User: A tyrosine on a strand of the bacterial large ribosomal subunit protein uL23 is surrounded by side chains from an 86-residue minibinder. What else makes up this site?

Target: MKQVIKAPLITEKNTYHNAAGVYVFEVDLKSSKTEVKAAVEKNFKVKVDSVRTSVCRGHSKQTKFGLTKVAYWKKAYVKLAEGEKIALFEGV

Starting binder: GPYYENLYRVVAIIVDDDNEPHPVAVEYVESIEEVLPMARRLGDELGKKYPKYADDIFFEVTFKGKYVNFSREDLEDMGPESLVFQ

Advisor: Besides that residue, Tyr72, the target offers nonpolar surface at Leu29 and Val55. Its Lys30, Lys33, Arg57 and Lys69 add positive charges, which the binder meets with acidic side chains. Every structure and outcome here is computed, and none comes from a binding experiment.

User: How does the binder fare with D17Y+E73Q?

Advisor: Binder Asp17 forms a salt bridge with target Lys30, while Glu73 rests against target Ser32 and Lys33 and hydrogen-bonds to the latter's backbone. The design ranks far lower than the start and has no reliable bound arrangement. Removing negative charge beside these lysines may be the cause, though neither mutation is tested alone.

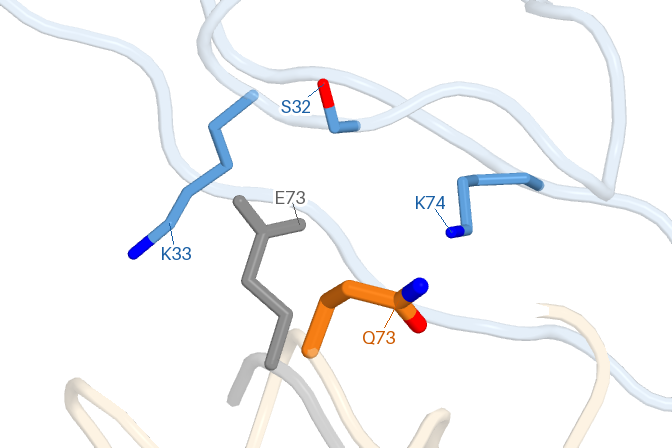
E73Q is shown near target Ser32, Lys33 and Lys74, with the old side chain gray, the new one orange and target residues blue. The close-ups each come from a single predicted structure, whose polar contacts are dashed; a bond that most other predictions lack is treated as absent in the text.

User: What about R9E+E33S+N69F?

Advisor: Of these binder residues, only Asn69 steadily touches the target, at Val55. This design is predicted to bind far worse, and its placement is uncertain. Phenylalanine might crowd the interface, or the charge changes might disturb the binder itself.

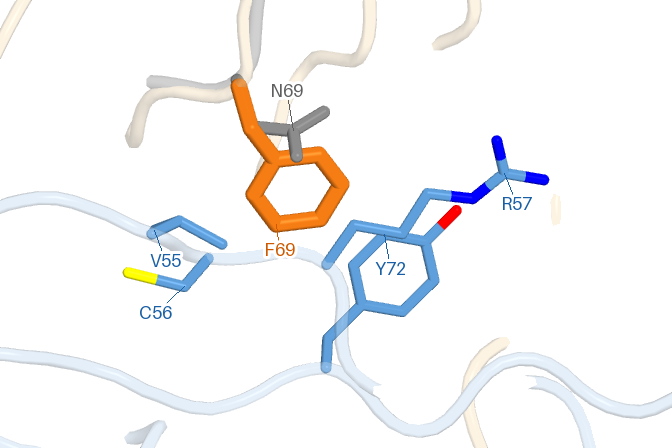
N69F is overlaid on the earlier pose beside target Val55, Cys56, Arg57 and Tyr72.

User: And D16Q+F58M+E73W?

Advisor: Binder Asp16 makes a backbone hydrogen bond to target Lys30, Phe58 lies against target Val55 and Tyr72, and Glu73 meets target Ser32 and Lys33. By the model, the design is far less likely to bind. No clear complex emerges, but a bulky tryptophan plausibly suits that polar patch poorly.

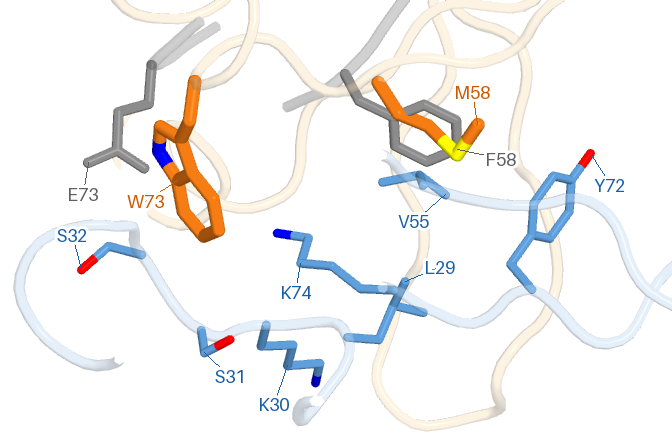
E73W and F58M appear with target residues including Ser32, Val55 and Tyr72.

User: What does I13L+F70L+E73A do?

Advisor: Binder Ile13 touches target Tyr72, Phe70 grazes target Val55, and Glu73 bonds to the backbone of target Lys33. The design ranks far lower, so the start remains the current lead. There are no dependable new contacts to read, although alanine cannot supply glutamate's charge or side-chain hydrogen bond.

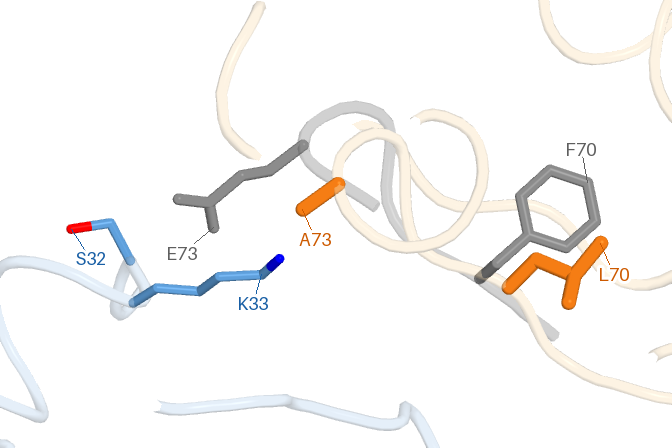
E73A and F70L are drawn with target Ser32 and Lys33.

User: How about V15S+E60Y?

Advisor: Binder Val15 sits against target Leu29 and Lys30, and Glu60 pairs with target Arg57 while touching and hydrogen-bonding to Tyr72. Predicted binding is far worse, with no settled position for the binder. Giving up a nonpolar contact and a salt bridge together is probably too costly.

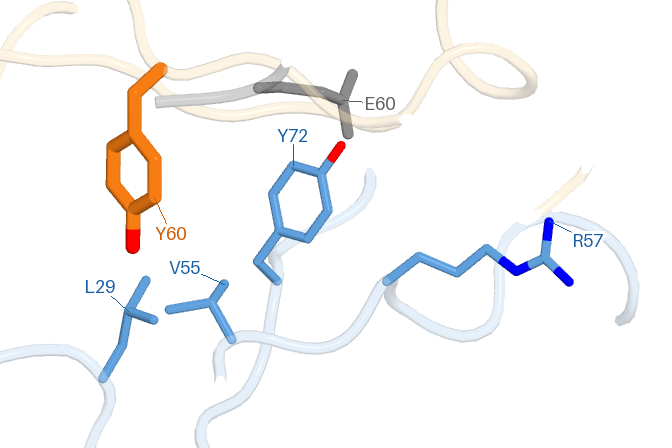
E60Y is shown among target Leu29, Val55, Arg57 and Tyr72.

User: What happens with F58I alone?

Advisor: Phe58, on the binder's third strand, contacts target Val55 and Tyr72. This design ranks higher and becomes the current lead. Ile58 keeps both partners, while binder Asn69 now leans on Tyr72 and Glu60 retains its hydrogen bond there without the packing. A smaller, beta-branched residue suits a strand and may let its neighbors settle better around the tyrosine.

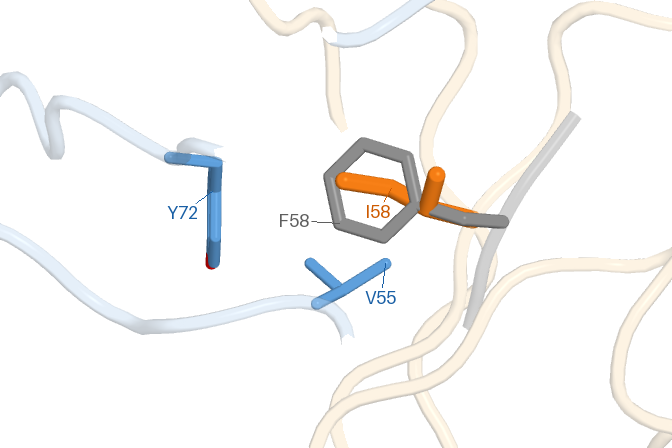
F58I is shown beside target Val55 and Tyr72.

User: From that lead, what about D44E+K52E+I58F?

Advisor: Binder Asp44 and Lys52 have no lasting target contacts, and Ile58 meets target Val55 and Tyr72. The design is far less likely to bind, by the model, and cannot be placed reliably. Restoring phenylalanine presumably undoes the earlier gain, but the contacts do not explain so large a drop.

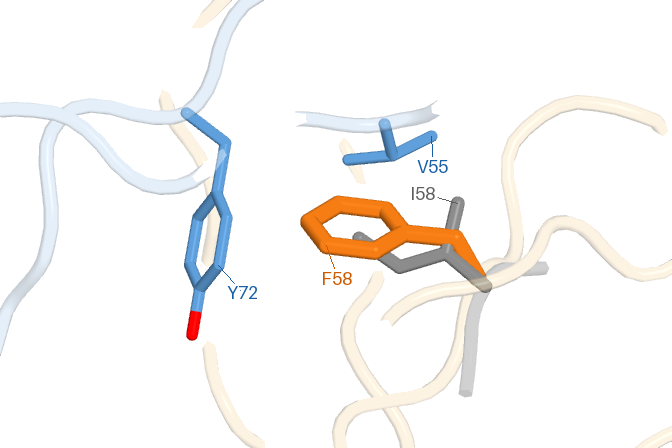
I58F appears next to target Val55 and Tyr72.

User: And D16G+N69D?

Advisor: Binder Asp16 has its backbone bond to target Lys30, and Asn69 touches target Val55 and Tyr72. The pair is predicted to bind worse. Gly16 keeps the backbone bond. Asp69 leaves Val55, forms a salt bridge with target Arg57 and hydrogen-bonds to Tyr72, while binder Glu60 loses its own bond to that tyrosine. The two acids may compete, or glycine may loosen the first strand.

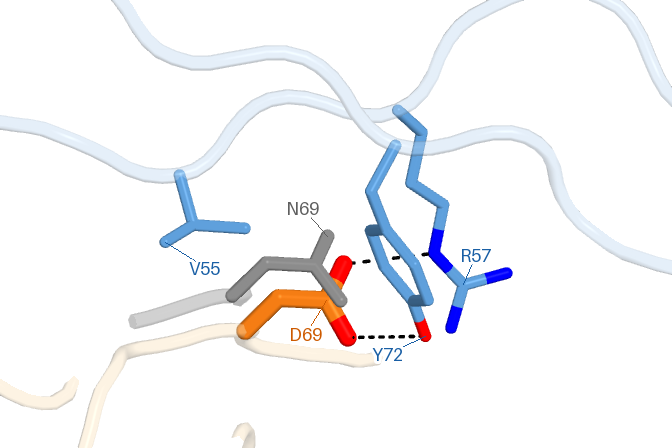
N69D is drawn with target Val55, Arg57 and Tyr72.

User: What comes of I58F+N69L?

Advisor: Both binder positions contact target Val55 and Tyr72 in the current lead. The design ranks lower. Phe58 trades Tyr72 for target Leu29, and Leu69 additionally reaches target Cys56. Binder Asn19 loses target Asp28 and Lys30, and Glu60 loses its bond to Tyr72, suggesting that the added nonpolar bulk displaces useful polar contacts.

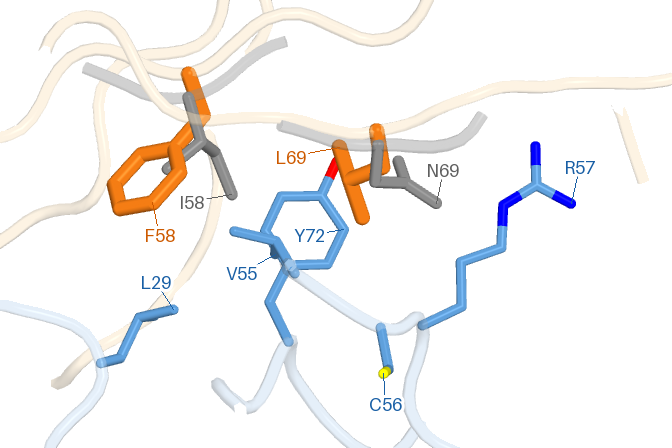
N69L and I58F appear among target Leu29, Val55, Cys56, Arg57 and Tyr72.

User: How does N19Y fare?

Advisor: Asn19, on the binder's second strand, hydrogen-bonds to target Asp28 and touches Lys30. The design ranks about the same, so the current lead stands. Tyr19 keeps the bond and spreads across target Asp28, Leu29 and Lys30, and backbone bonds appear elsewhere. These extra contacts bring no evident gain.

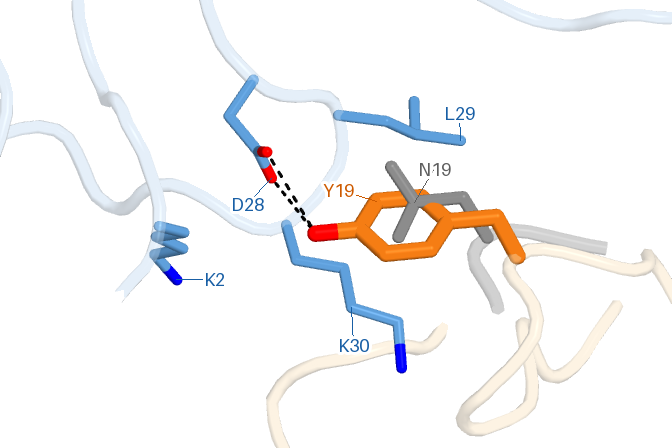
N19Y is shown with target Lys2, Asp28, Leu29 and Lys30.

User: And N19Y+P21A+E73D?

Advisor: Binder Asn19 meets target Asp28 and Lys30, Pro21 touches target Tyr72, and Glu73 lies against target Ser32 and Lys33. This combination is predicted to bind better and becomes the current lead. Tyr19 spreads as before, Ala21 still touches Tyr72, and Asp73 adds a salt bridge and a backbone hydrogen bond with Lys33, although binder Asp17 loses its bridge to Lys30. Since N19Y alone is neutral, the shorter acid is a plausible source of the gain, but P21A or the combination could matter too.

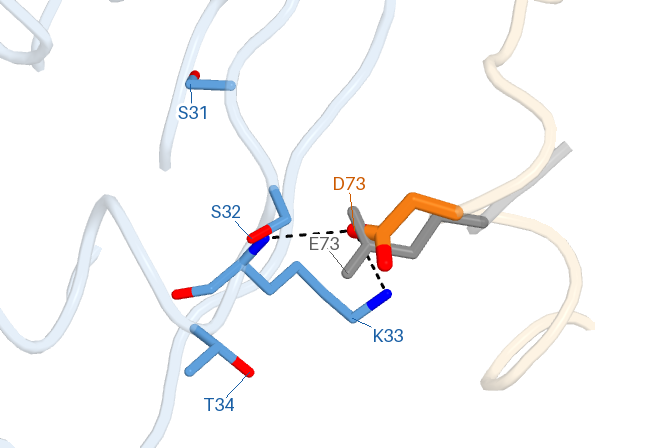
E73D is drawn beside target Ser31, Ser32, Lys33 and Thr34.

User: What does I13D+V15E do to that lead?

Advisor: On the binder's first strand, Ile13 contacts target Tyr72, and Val15 contacts target Leu29 and Lys30. By the model, the design is less likely to bind. Asp13 replaces packing with a hydrogen bond to Tyr72, while Glu15 keeps Leu29 and exchanges its packing against Lys30 for a backbone bond. These positions probably need nonpolar cover, even on a positively charged target.

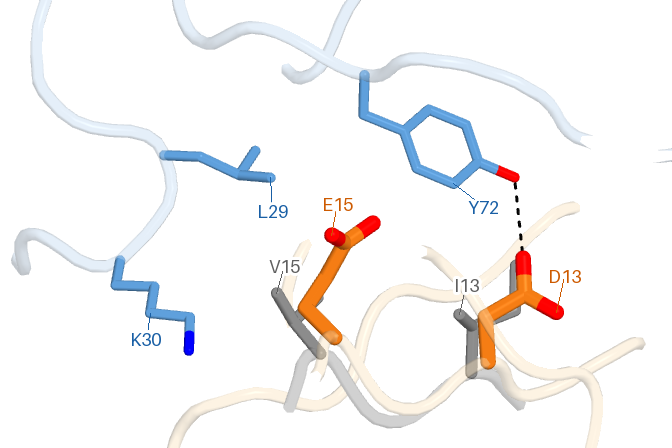
V15E and I13D appear with target Leu29, Lys30 and Tyr72.

User: What about D74H?

Advisor: Asp74, on the binder's second helix, touches and hydrogen-bonds to target Thr53. This single mutation ranks far lower and leaves no trustworthy complex. Histidine is larger and lacks the negative charge, and either difference could upset the fit.

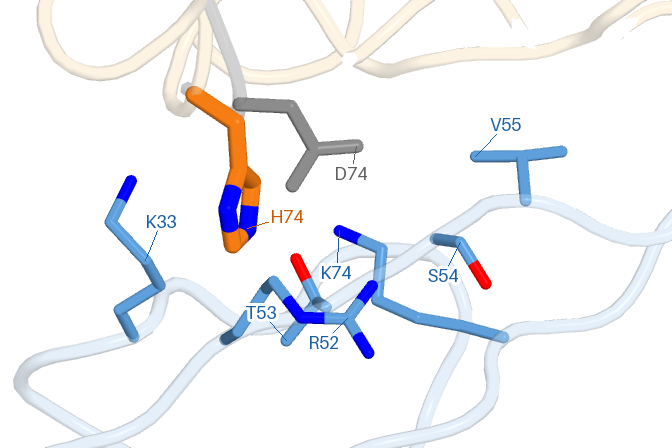
D74H is overlaid on the earlier pose near target residues including Lys33, Arg52 and Thr53.

User: And F70Y+D73E+D74S?

Advisor: Binder Phe70 brushes target Val55, Asp73 bridges to target Lys33, and Asp74 bonds to target Thr53. The design is predicted to bind far worse. Tyr70 remains marginal and Ser74 still hydrogen-bonds to Thr53, but Glu73 lacks the salt bridge and one backbone bond with Lys33. This fits a preference for aspartates on this helix, without isolating either position.

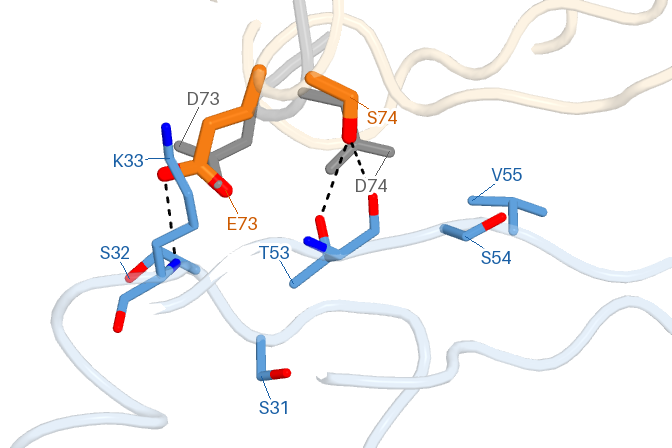
D73E and D74S are shown with target residues including Ser32, Lys33 and Thr53.

User: How does S71L+D77Y turn out?

Advisor: Binder Ser71 only skims target Val55 and Lys74, while Asp77 forms a salt bridge with target Lys33. Binding is far less likely, by the model, and the docking is unresolved. Losing that charge pair may be responsible, as may crowding from the larger side chains.

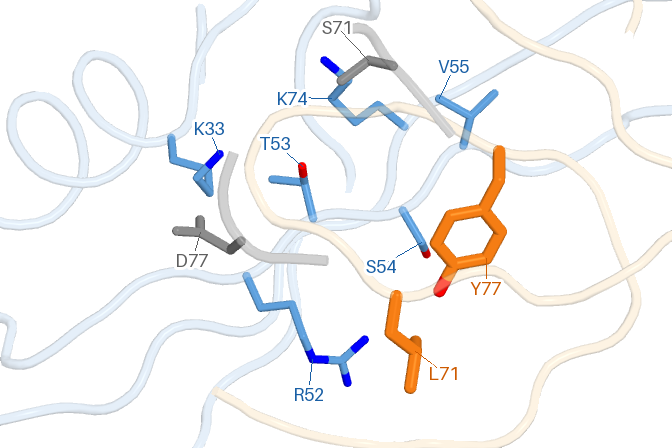
D77Y and S71L are overlaid on the earlier pose near target residues including Lys33, Val55 and Lys74.

User: What happens with V15I+S82D?

Advisor: Binder Val15 rests on target Leu29 and Lys30, and Ser82 sits in a loop without steady target contact. The design ranks higher and becomes the current lead. Ile15 keeps both partners and adds a backbone hydrogen bond to Lys30, while Asp82 stays unengaged. Isoleucine may fill the space better, though the added negative charge could also help from a distance.

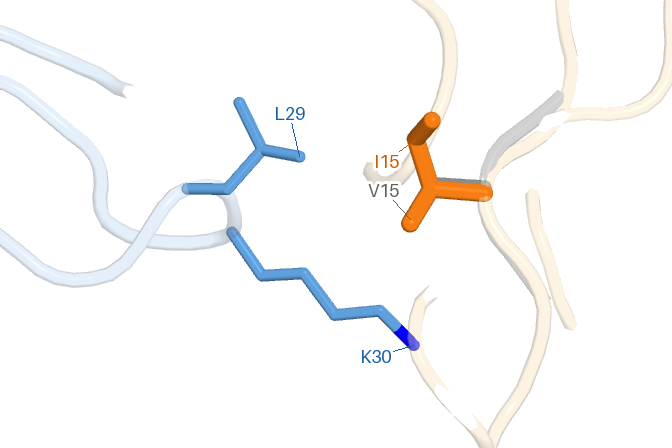
V15I is drawn beside target Leu29 and Lys30.

User: And I15W+S71Y+D74E?

Advisor: Binder Ile15 meets target Leu29 and Lys30, Ser71 lies at the fringe of target Val55 and Lys74, and Asp74 bonds to target Thr53. Predicted binding is far worse, with no convincing bound structure. Every side chain grows, so crowding is a reasonable guess.

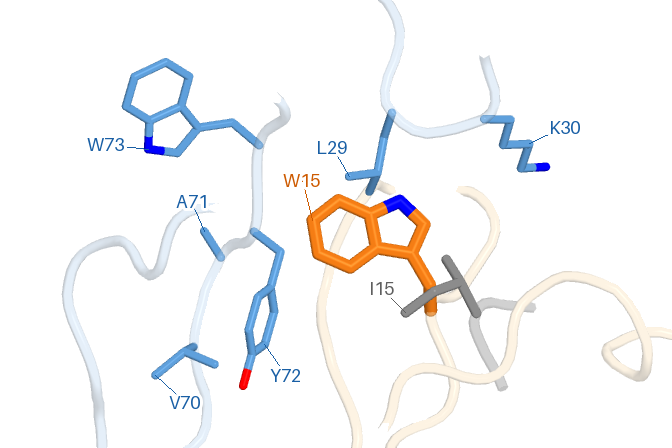
I15W appears with target residues including Leu29, Lys30, Tyr72 and Trp73.

User: What about Y19K+D74P?

Advisor: Binder Tyr19 covers target Asp28, Leu29 and Lys30, and Asp74 hydrogen-bonds to target Thr53. The design ranks far lower, and its contacts cannot be assigned with confidence. Proline may distort the helix and cannot make aspartate's side-chain bond, while lysine may be repelled by Lys30.

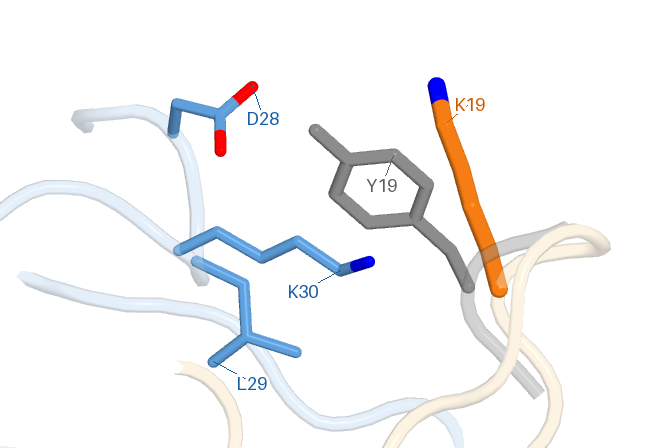
Y19K is overlaid on the earlier pose beside target Asp28, Leu29 and Lys30.

User: Which design is best overall?

Advisor: The one carrying V15I+N19Y+P21A+F58I+E73D+S82D ranks far higher than the start, and its interface is predicted with confidence.

Its sequence: GPYYENLYRVVAIIIDDDYEAHPVAVEYVESIEEVLPMARRLGDELGKKYPKYADDIIFEVTFKGKYVNFSRDDLEDMGPEDLVFQ

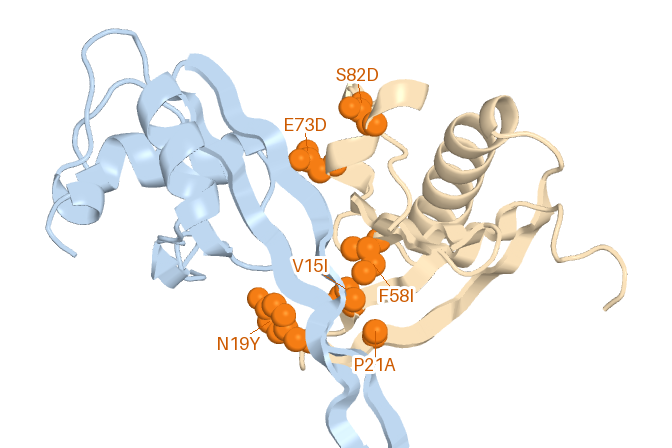
The whole final complex shows the target in pale blue and the binder in pale orange, with side chains that differ from the start as orange spheres.

User: So what does this target want from a binder?

Advisor: The predictions favor medium-sized nonpolar residues on the binder's strands: Ile13 against target Tyr72, Ile58 against target Val55 and Tyr72, and Ile15 against target Leu29 and Lys30. Binder position 19 accepts asparagine or tyrosine, either of which bonds to target Asp28.

Around that core, they favor well-placed acids. Binder Glu20, Asp56 and Glu60 pair with target Lys69, Lys30 and Arg57, respectively. On the second helix, Asp73 and Asp77 engage target Lys33, and Asp74 bonds to target Thr53.

They disfavor designs that strip those helix acids, put charges at binder positions 13 and 15, or add bulk at 58, 69, 71 or 74. Single mutations support Ile58 over phenylalanine and Asp74 over histidine, while the other preferences are inferred from combined mutations or modelled contacts.